Client: Which surface of the target does this binder cover? The target is a bacterial methylmalonyl-CoA mutase family protein, and the binder is an 80-residue minibinder.

Target: MEKIRVLVGKPGLDGHDRGAKVVARALRDAGMEVIYTGIRQTPEDIVNTAMEEDVDIIGLSILSGAHMKLCEKVLNLLKEKNADIPVFLGGIIPEDDIPALKEMGIKEVFGPGTSLEVIISKVREIANSKKA

Starting binder: GFSPEQRRLLREHARRTRHEIGRFLRLAAQVREQIEERHRRGGYSEQDAEDDAESLEVARDYRELMERRIRERLQAILNL

The predicted pose of the binder on its target:
Amino acid sequence: MEKIRVLVGKPGLDGHDRGAKVVARALRDAGMEVIYTGIRQTPEDIVNTAMEEDVDIIGLSILSGAHMKLCEKVLNLLKEKNADIPVFLGGIIPEDDIPALKEMGIKEVFGPGTSLEVIISKVREIANSKKA
Amino acid sequence: GFSPEQRRLLREHARRTRHEIGRFLRLAAQVREQIEERHRRGGYSEQDAEDDAESLEVARDYRELMERRIRERLQAILNL
């Protein structure tokens, strides 16, 4: 079984990357290959990297409040490029926004209280459903 | 000699390798700049030190993964 390859990215101008690095490390410790692209990536940077690295799943970390706009841009770019790569979102996300994010195409949304074990399990579930 | 398929794959391998290295260098430069900026501002905290150490570890992990995948991809092409 090949390892799951995850891109963890922080799009936009959000400079707070502590949560993203913690998640990236947890996924790596769980046996996944993790690409952390750093801060202040454009949606284009994230999508281009995901395709060039052949990732199985994209994780976005957004704490700035721009999550609706940034997620929409990433998903639209993936659609434009005919890339069928699932996307999950983590960060400070109002619960009222979650239904709209999922309708938009985000596979899962993790708030700040979500355990690392839950994140790892859901990432595996989503990534494996694509490979099967 | 390399087969036509191997030659095509080797060209693609070279292109992907250049992009992989470029992404690592961008991440490494970003981590370096972040650390330098924190020291320039003064008041370097224990939290800043913890964040910088994690950033360096993540960059190191990416470099090691990148190097392994570059090597493995080349070996697979050569074994065709």

Consultant: The site spans helices, strands and nearby loops, with both charged and nonpolar side chains. Every structure and binding outcome here is predicted, not measured.

Client: The starting binder has no reliable pose, so the contacts of its Glu54, in helix 2, are unknown. Would E54L strengthen its grip?

Consultant: Yes, predicted binding strengthens greatly. Leu54 rests against the target's Lys21, Val22 and Arg25, probably because leucine suits valine and the hydrocarbon stems of the basic residues. This becomes the best design so far.

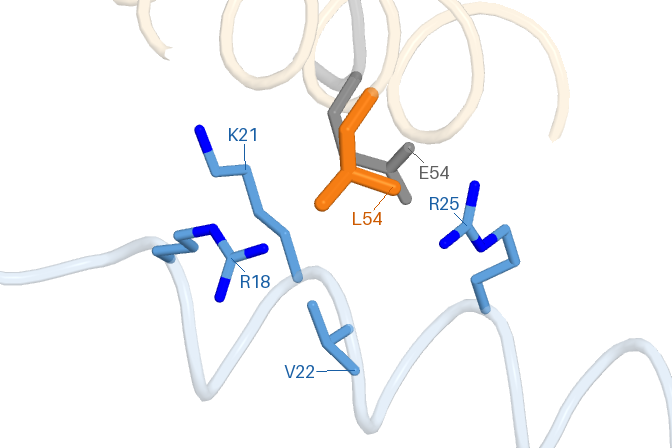
E54L with target Arg18, Lys21, Val22 and Arg25, showing the old side chain gray, the new one orange and target residues blue. Dashes in these pictures mark polar contacts in a single prediction; some don't hold up in repeat predictions, and the text doesn't count them.

Client: Binder Arg23, in helix 1, touches target Thr49 and forms salt bridges with Glu52 and Glu53. Would R23E compromise the hold?

Consultant: Yes, severely, by prediction. No dependable pose remains, plausibly because the new acid repels those glutamates. Arginine stays.

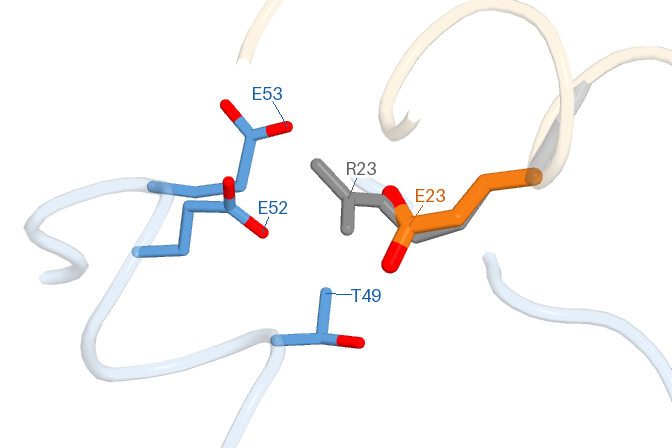
R23E laid onto the earlier design's pose, with target Thr49, Glu52 and Glu53.

Client: Binder Arg15, in helix 1, also pairs with target Glu52. Does R15N enhance binding?

Consultant: No, computed binding is about the same. Asn15 makes no lasting contact, so that salt bridge seems dispensable. The change is not kept.

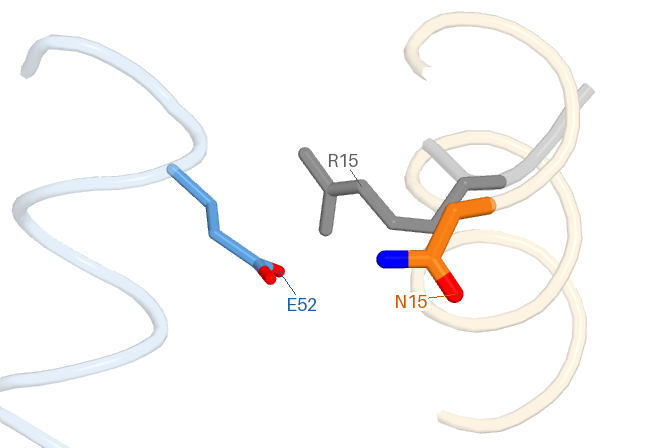
R15N with target Glu52.

Client: Binder Asp51, in helix 2, forms a salt bridge with target Arg18. What does D51I do?

Consultant: It impairs predicted binding and is dropped. Ile51 lies against Arg18, and binder Gln34 gains a hydrogen bond to target Lys21, but these apparently cannot replace the charge pair.

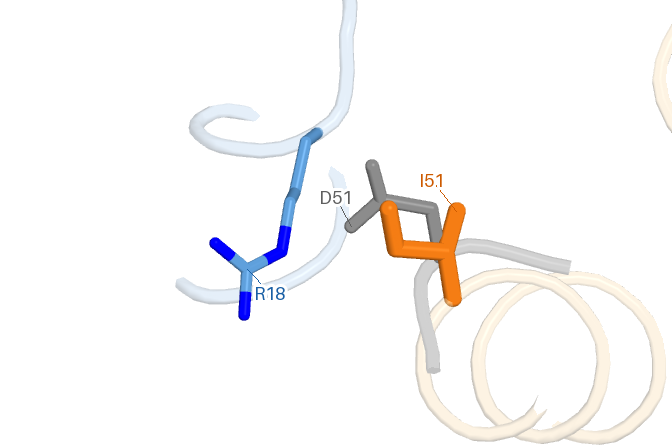
D51I with target Arg18.

Client: Binder Leu65, in helix 2, rests on target Glu33. Does L65K undermine the best design so far?

Consultant: Yes, modelled binding falls. Lys65 touches Glu33 without forming a salt bridge. Binder Tyr62 gains contact with target Tyr36, but binder Asp61 loses its bridge to target Arg28, which may explain the cost.

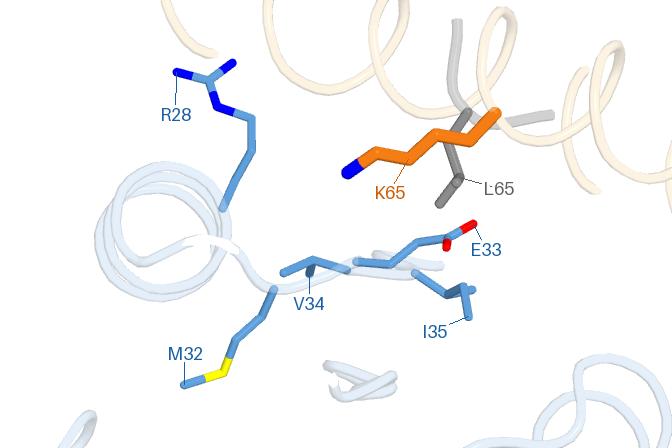
L65K with target Arg28, Met32, Glu33, Val34 and Ile35.

Client: True or false: L65W, replacing that same leucine beside target Glu33, would favor binding.

Consultant: False; it is predicted to disfavor binding strongly. Trp65 reaches target Ile35 as well as Glu33, but binder His19 loses its hold on target Glu52. The bulky ring may shift the binder. Leucine stays.

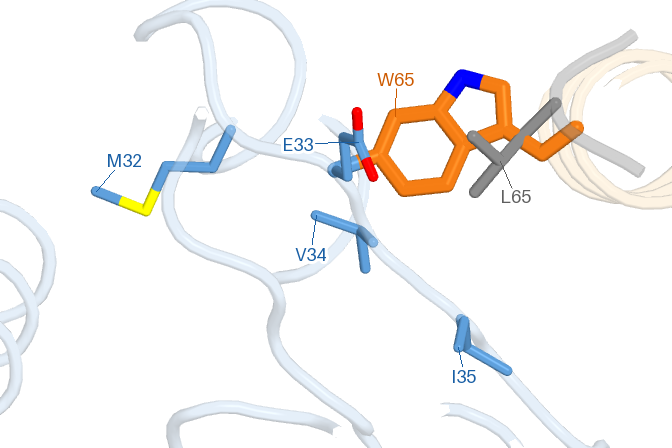
L65W with target Met32, Glu33, Val34 and Ile35.

Client: Binder Arg26, in helix 1, only grazes target Gln41. Would R26V strengthen the grip?

Consultant: No, the predicted grip weakens, so arginine stays. Val26 has no consistent partner, and losing so faint a contact hardly explains the result.

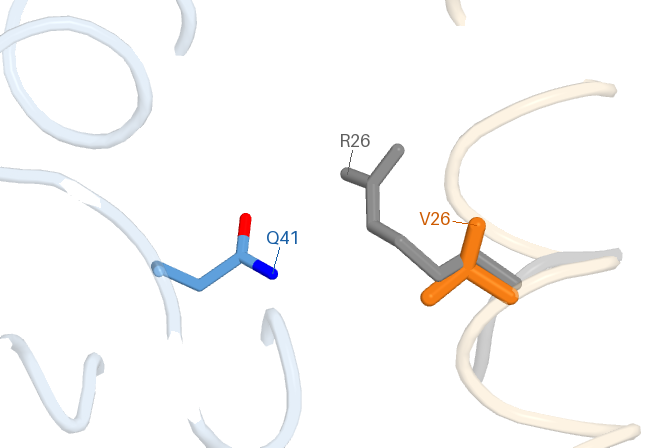
R26V with target Gln41.

Client: Binder Arg69, in helix 2, lies against the like-charged target Arg5 and bonds to Glu53 through both side chain and backbone. Would R69W compromise the hold?

Consultant: Yes, the expected loss is large, and the change is dropped. The binder has no reliable placement, perhaps because a big uncharged ring cannot replace those polar links.

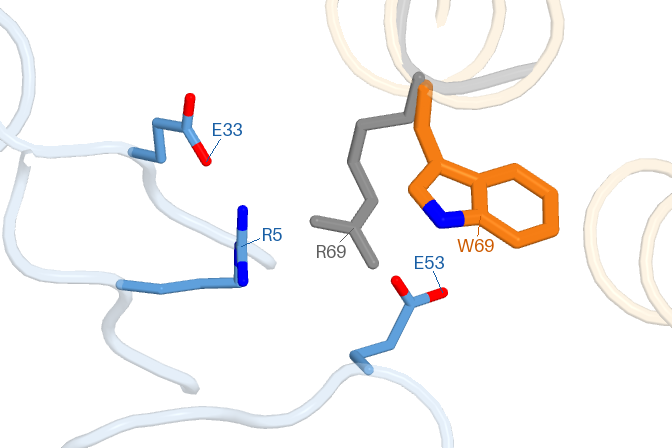
R69W laid onto the earlier design's pose, with target Arg5, Glu33 and Glu53.

Client: Binder His19, in helix 1, touches and hydrogen-bonds to target Glu52. Does H19R enhance binding?

Consultant: No, predicted binding is essentially unaltered. Arg19 keeps the packing and trades the hydrogen bond for a salt bridge, seemingly an even exchange. Histidine stays.

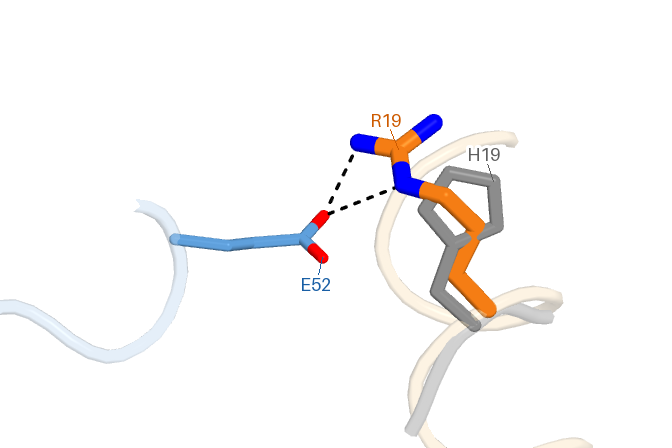
H19R with target Glu52.

Client: Binder Gln30, in helix 1, hydrogen-bonds to the backbone of target Ile39. Explain what Q30D does.

Consultant: It impairs computed binding and is set aside. Asp30 only brushes Ile39, probably because it is shorter and lacks glutamine's hydrogen-bond donor.

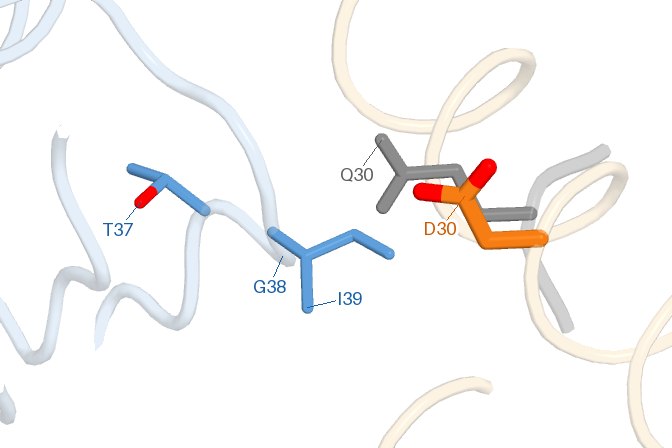
Q30D with target Thr37, Gly38 and Ile39.

Client: Binder Gln47, in helix 2, scarcely reaches target Arg18. Does Q47E undermine the best design so far?

Consultant: No, it builds on it, with better predicted binding. Glu47 settles against Arg18 in a salt bridge, and binder Asp51 gains one to target Lys21, despite nearing the acidic Asp17. Matching these basic residues likely helps. Q47E carries forward.

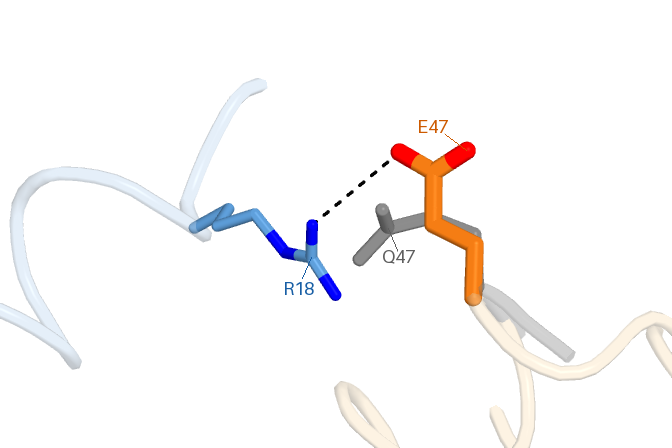
Q47E with target Arg18.

Client: In helix 2, binder Asp61 pairs with target Arg28, while binder Arg69 sits against target Arg5 and bridges to Glu33 and Glu53. True or false: D61W+R69Y would favor binding.

Consultant: False; modelled binding declines, and neither is kept. Trp61 contacts target Ala24 and Arg28, and Tyr69 hydrogen-bonds to target Arg5 and Glu33. The lost salt bridges may outweigh these gains, though neither change can be blamed alone.

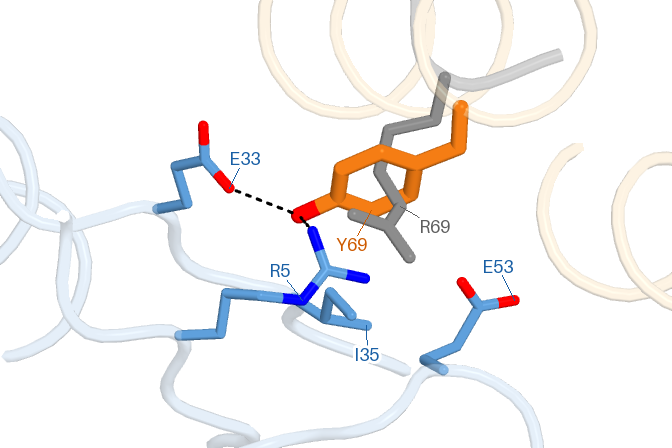
R69Y with target Arg5, Glu33, Ile35 and Glu53.

Client: Binder Gln34, in helix 1, hydrogen-bonds to target Asp17. Would Q34Y strengthen the grip?

Consultant: No, it weakens the computed grip. Tyr34 finds no stable contact, so the bond appears lost with nothing in return. Glutamine stays.

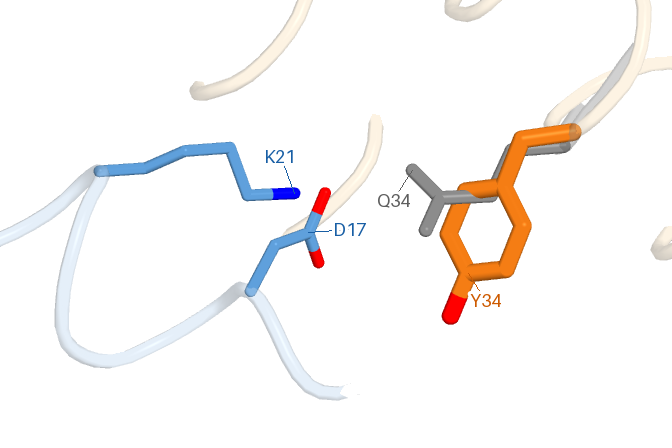
Q34Y with target Asp17 and Lys21.

Client: Binder Tyr62, in helix 2, leans on target Ile35. Would Y62Q compromise the hold?

Consultant: Unlikely; the hold is predicted to tighten. Gln62 touches target Ile35 and Tyr36 and hydrogen-bonds to the backbone of Val34 and Tyr36. Its amide probably suits this strand, even though binder Arg26 loses backbone bonds to the adjoining target loop. Y62Q carries forward.

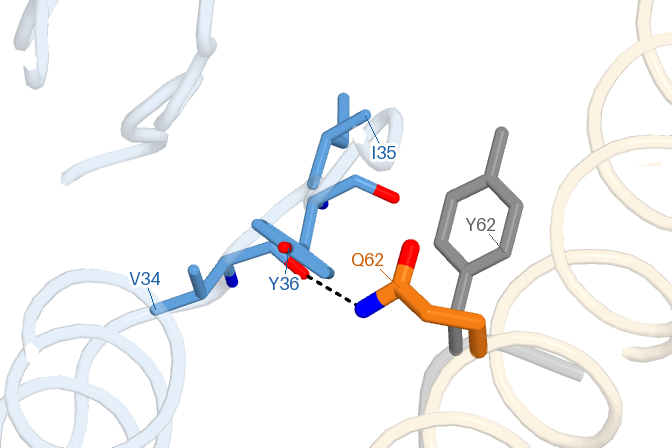
Y62Q with target Val34, Ile35 and Tyr36.

Client: Binder Arg69 still bridges to target Glu33 and Glu53, beside Arg5. Does R69E enhance binding?

Consultant: No, predicted binding hardly moves. Glu69 pairs with Arg5 but sits near both glutamates, suggesting that this mixed patch accepts either charge. Binder Arg26 also regains some loop bonds, which may compensate. Arg69 stays.

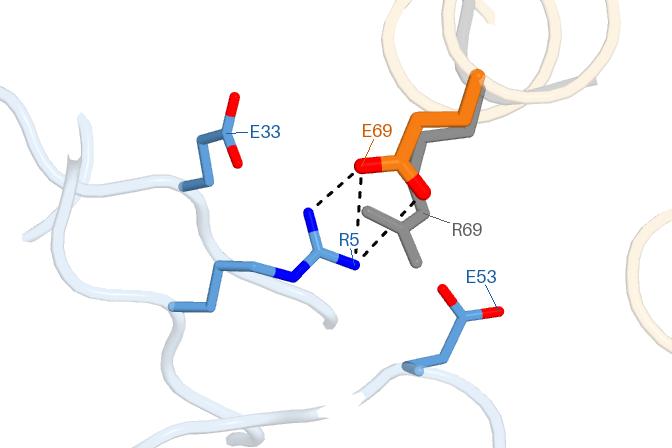
R69E with target Arg5, Glu33 and Glu53.

Client: In helix 1, binder Glu20 sits near the like-charged target Glu53, and binder Arg23 touches target Thr49 and pairs with Glu52 and Glu53. What does E20A+R23Y do?

Consultant: It enhances predicted binding, and both changes carry forward. Ala20 just skims Glu53, while Tyr23 nestles among target Ile35, Thr37, Thr49 and Glu53, hydrogen-bonding to the last. Binder Arg16 gains a salt bridge to target Asp54. Less repulsion and broader packing may both help, but their shares cannot be separated.

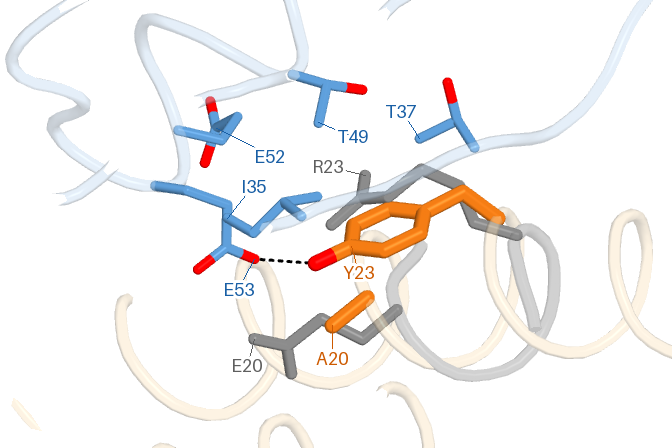
E20A+R23Y with target Ile35, Thr37, Thr49, Glu52 and Glu53.

Client: Binder Leu27, in helix 1, contacts target Tyr36. Does L27Y undermine the best design so far?

Consultant: No, it keeps pace in the predictions. Tyr27 spreads over target Tyr36, Thr37 and Gly38, but the extra contact brings no evident gain. Leucine stays.

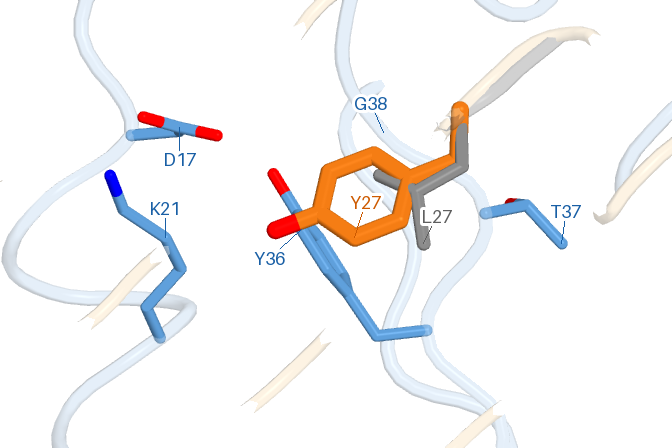
L27Y with target Asp17, Lys21, Tyr36, Thr37 and Gly38.

Client: Binder Leu54 rests on target Lys21, Val22 and Arg25, and binder Gln62 bonds to the target backbone at Val34 and Tyr36. True or false: L54V+Q62I would favor binding.

Consultant: False; predicted binding falls sharply, and both are dropped. Val54 no longer reaches Val22, and Ile62 keeps only the contact with target Ile35. Shorter reach and lost hydrogen bonds are both plausible causes.

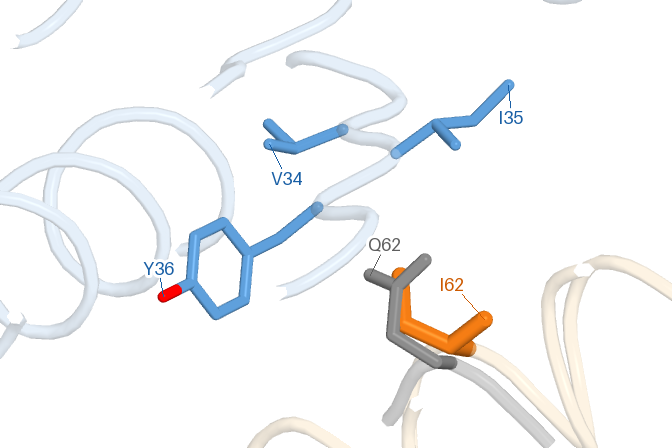
Q62I with target Val34, Ile35 and Tyr36.

Client: Which design ranks best overall?

Consultant: The one carrying E20A+R23Y+Q47E+E54L+Y62Q. Its predicted binding is far better than the start's, and its interface is modelled with confidence.

Final binder: GFSPEQRRLLREHARRTRHAIGYFLRLAAQVREQIEERHRRGGYSEEDAEDDALSLEVARDQRELMERRIRERLQAILNL

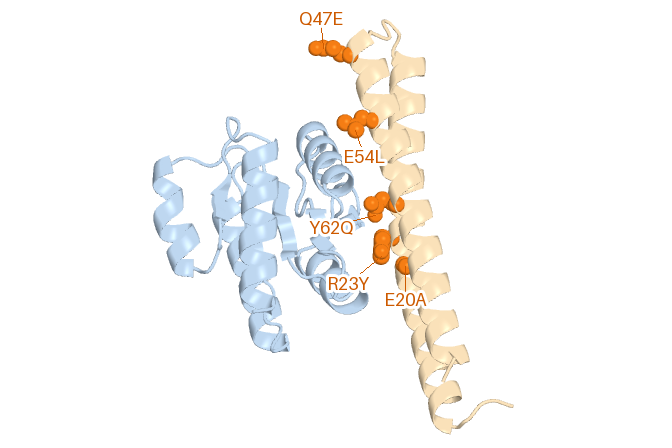
The final complex, with the target pale blue, the binder pale orange and side chains that differ from the start as orange spheres.

Client: So what does this target want from a binder?

Consultant: On binder helix 2, the predictions favor leucine at 54 against target Lys21, Val22 and Arg25, and glutamine at 62 to bond with the strand backbone. They favor acids at binder positions 47 and 51, near target Arg18 and Lys21, although the Glu47 bridge is not among the final contacts. Binder position 65 does best with leucine, and 69 accepts arginine or glutamate.

On helix 1, they favor alanine at 20 together with tyrosine at 23 beside target Glu53, and keeping binder Arg26, Gln30 and Gln34. Binder positions 15, 19 and 27 tolerate the changes tried.

The predictions argue against glutamate at binder position 23 or 54, tryptophan at 65 or 69, lysine at 65, isoleucine at 51, and the pairs D61W+R69Y and L54V+Q62I. A larger side chain that touches more of the target is not enough to improve predicted binding.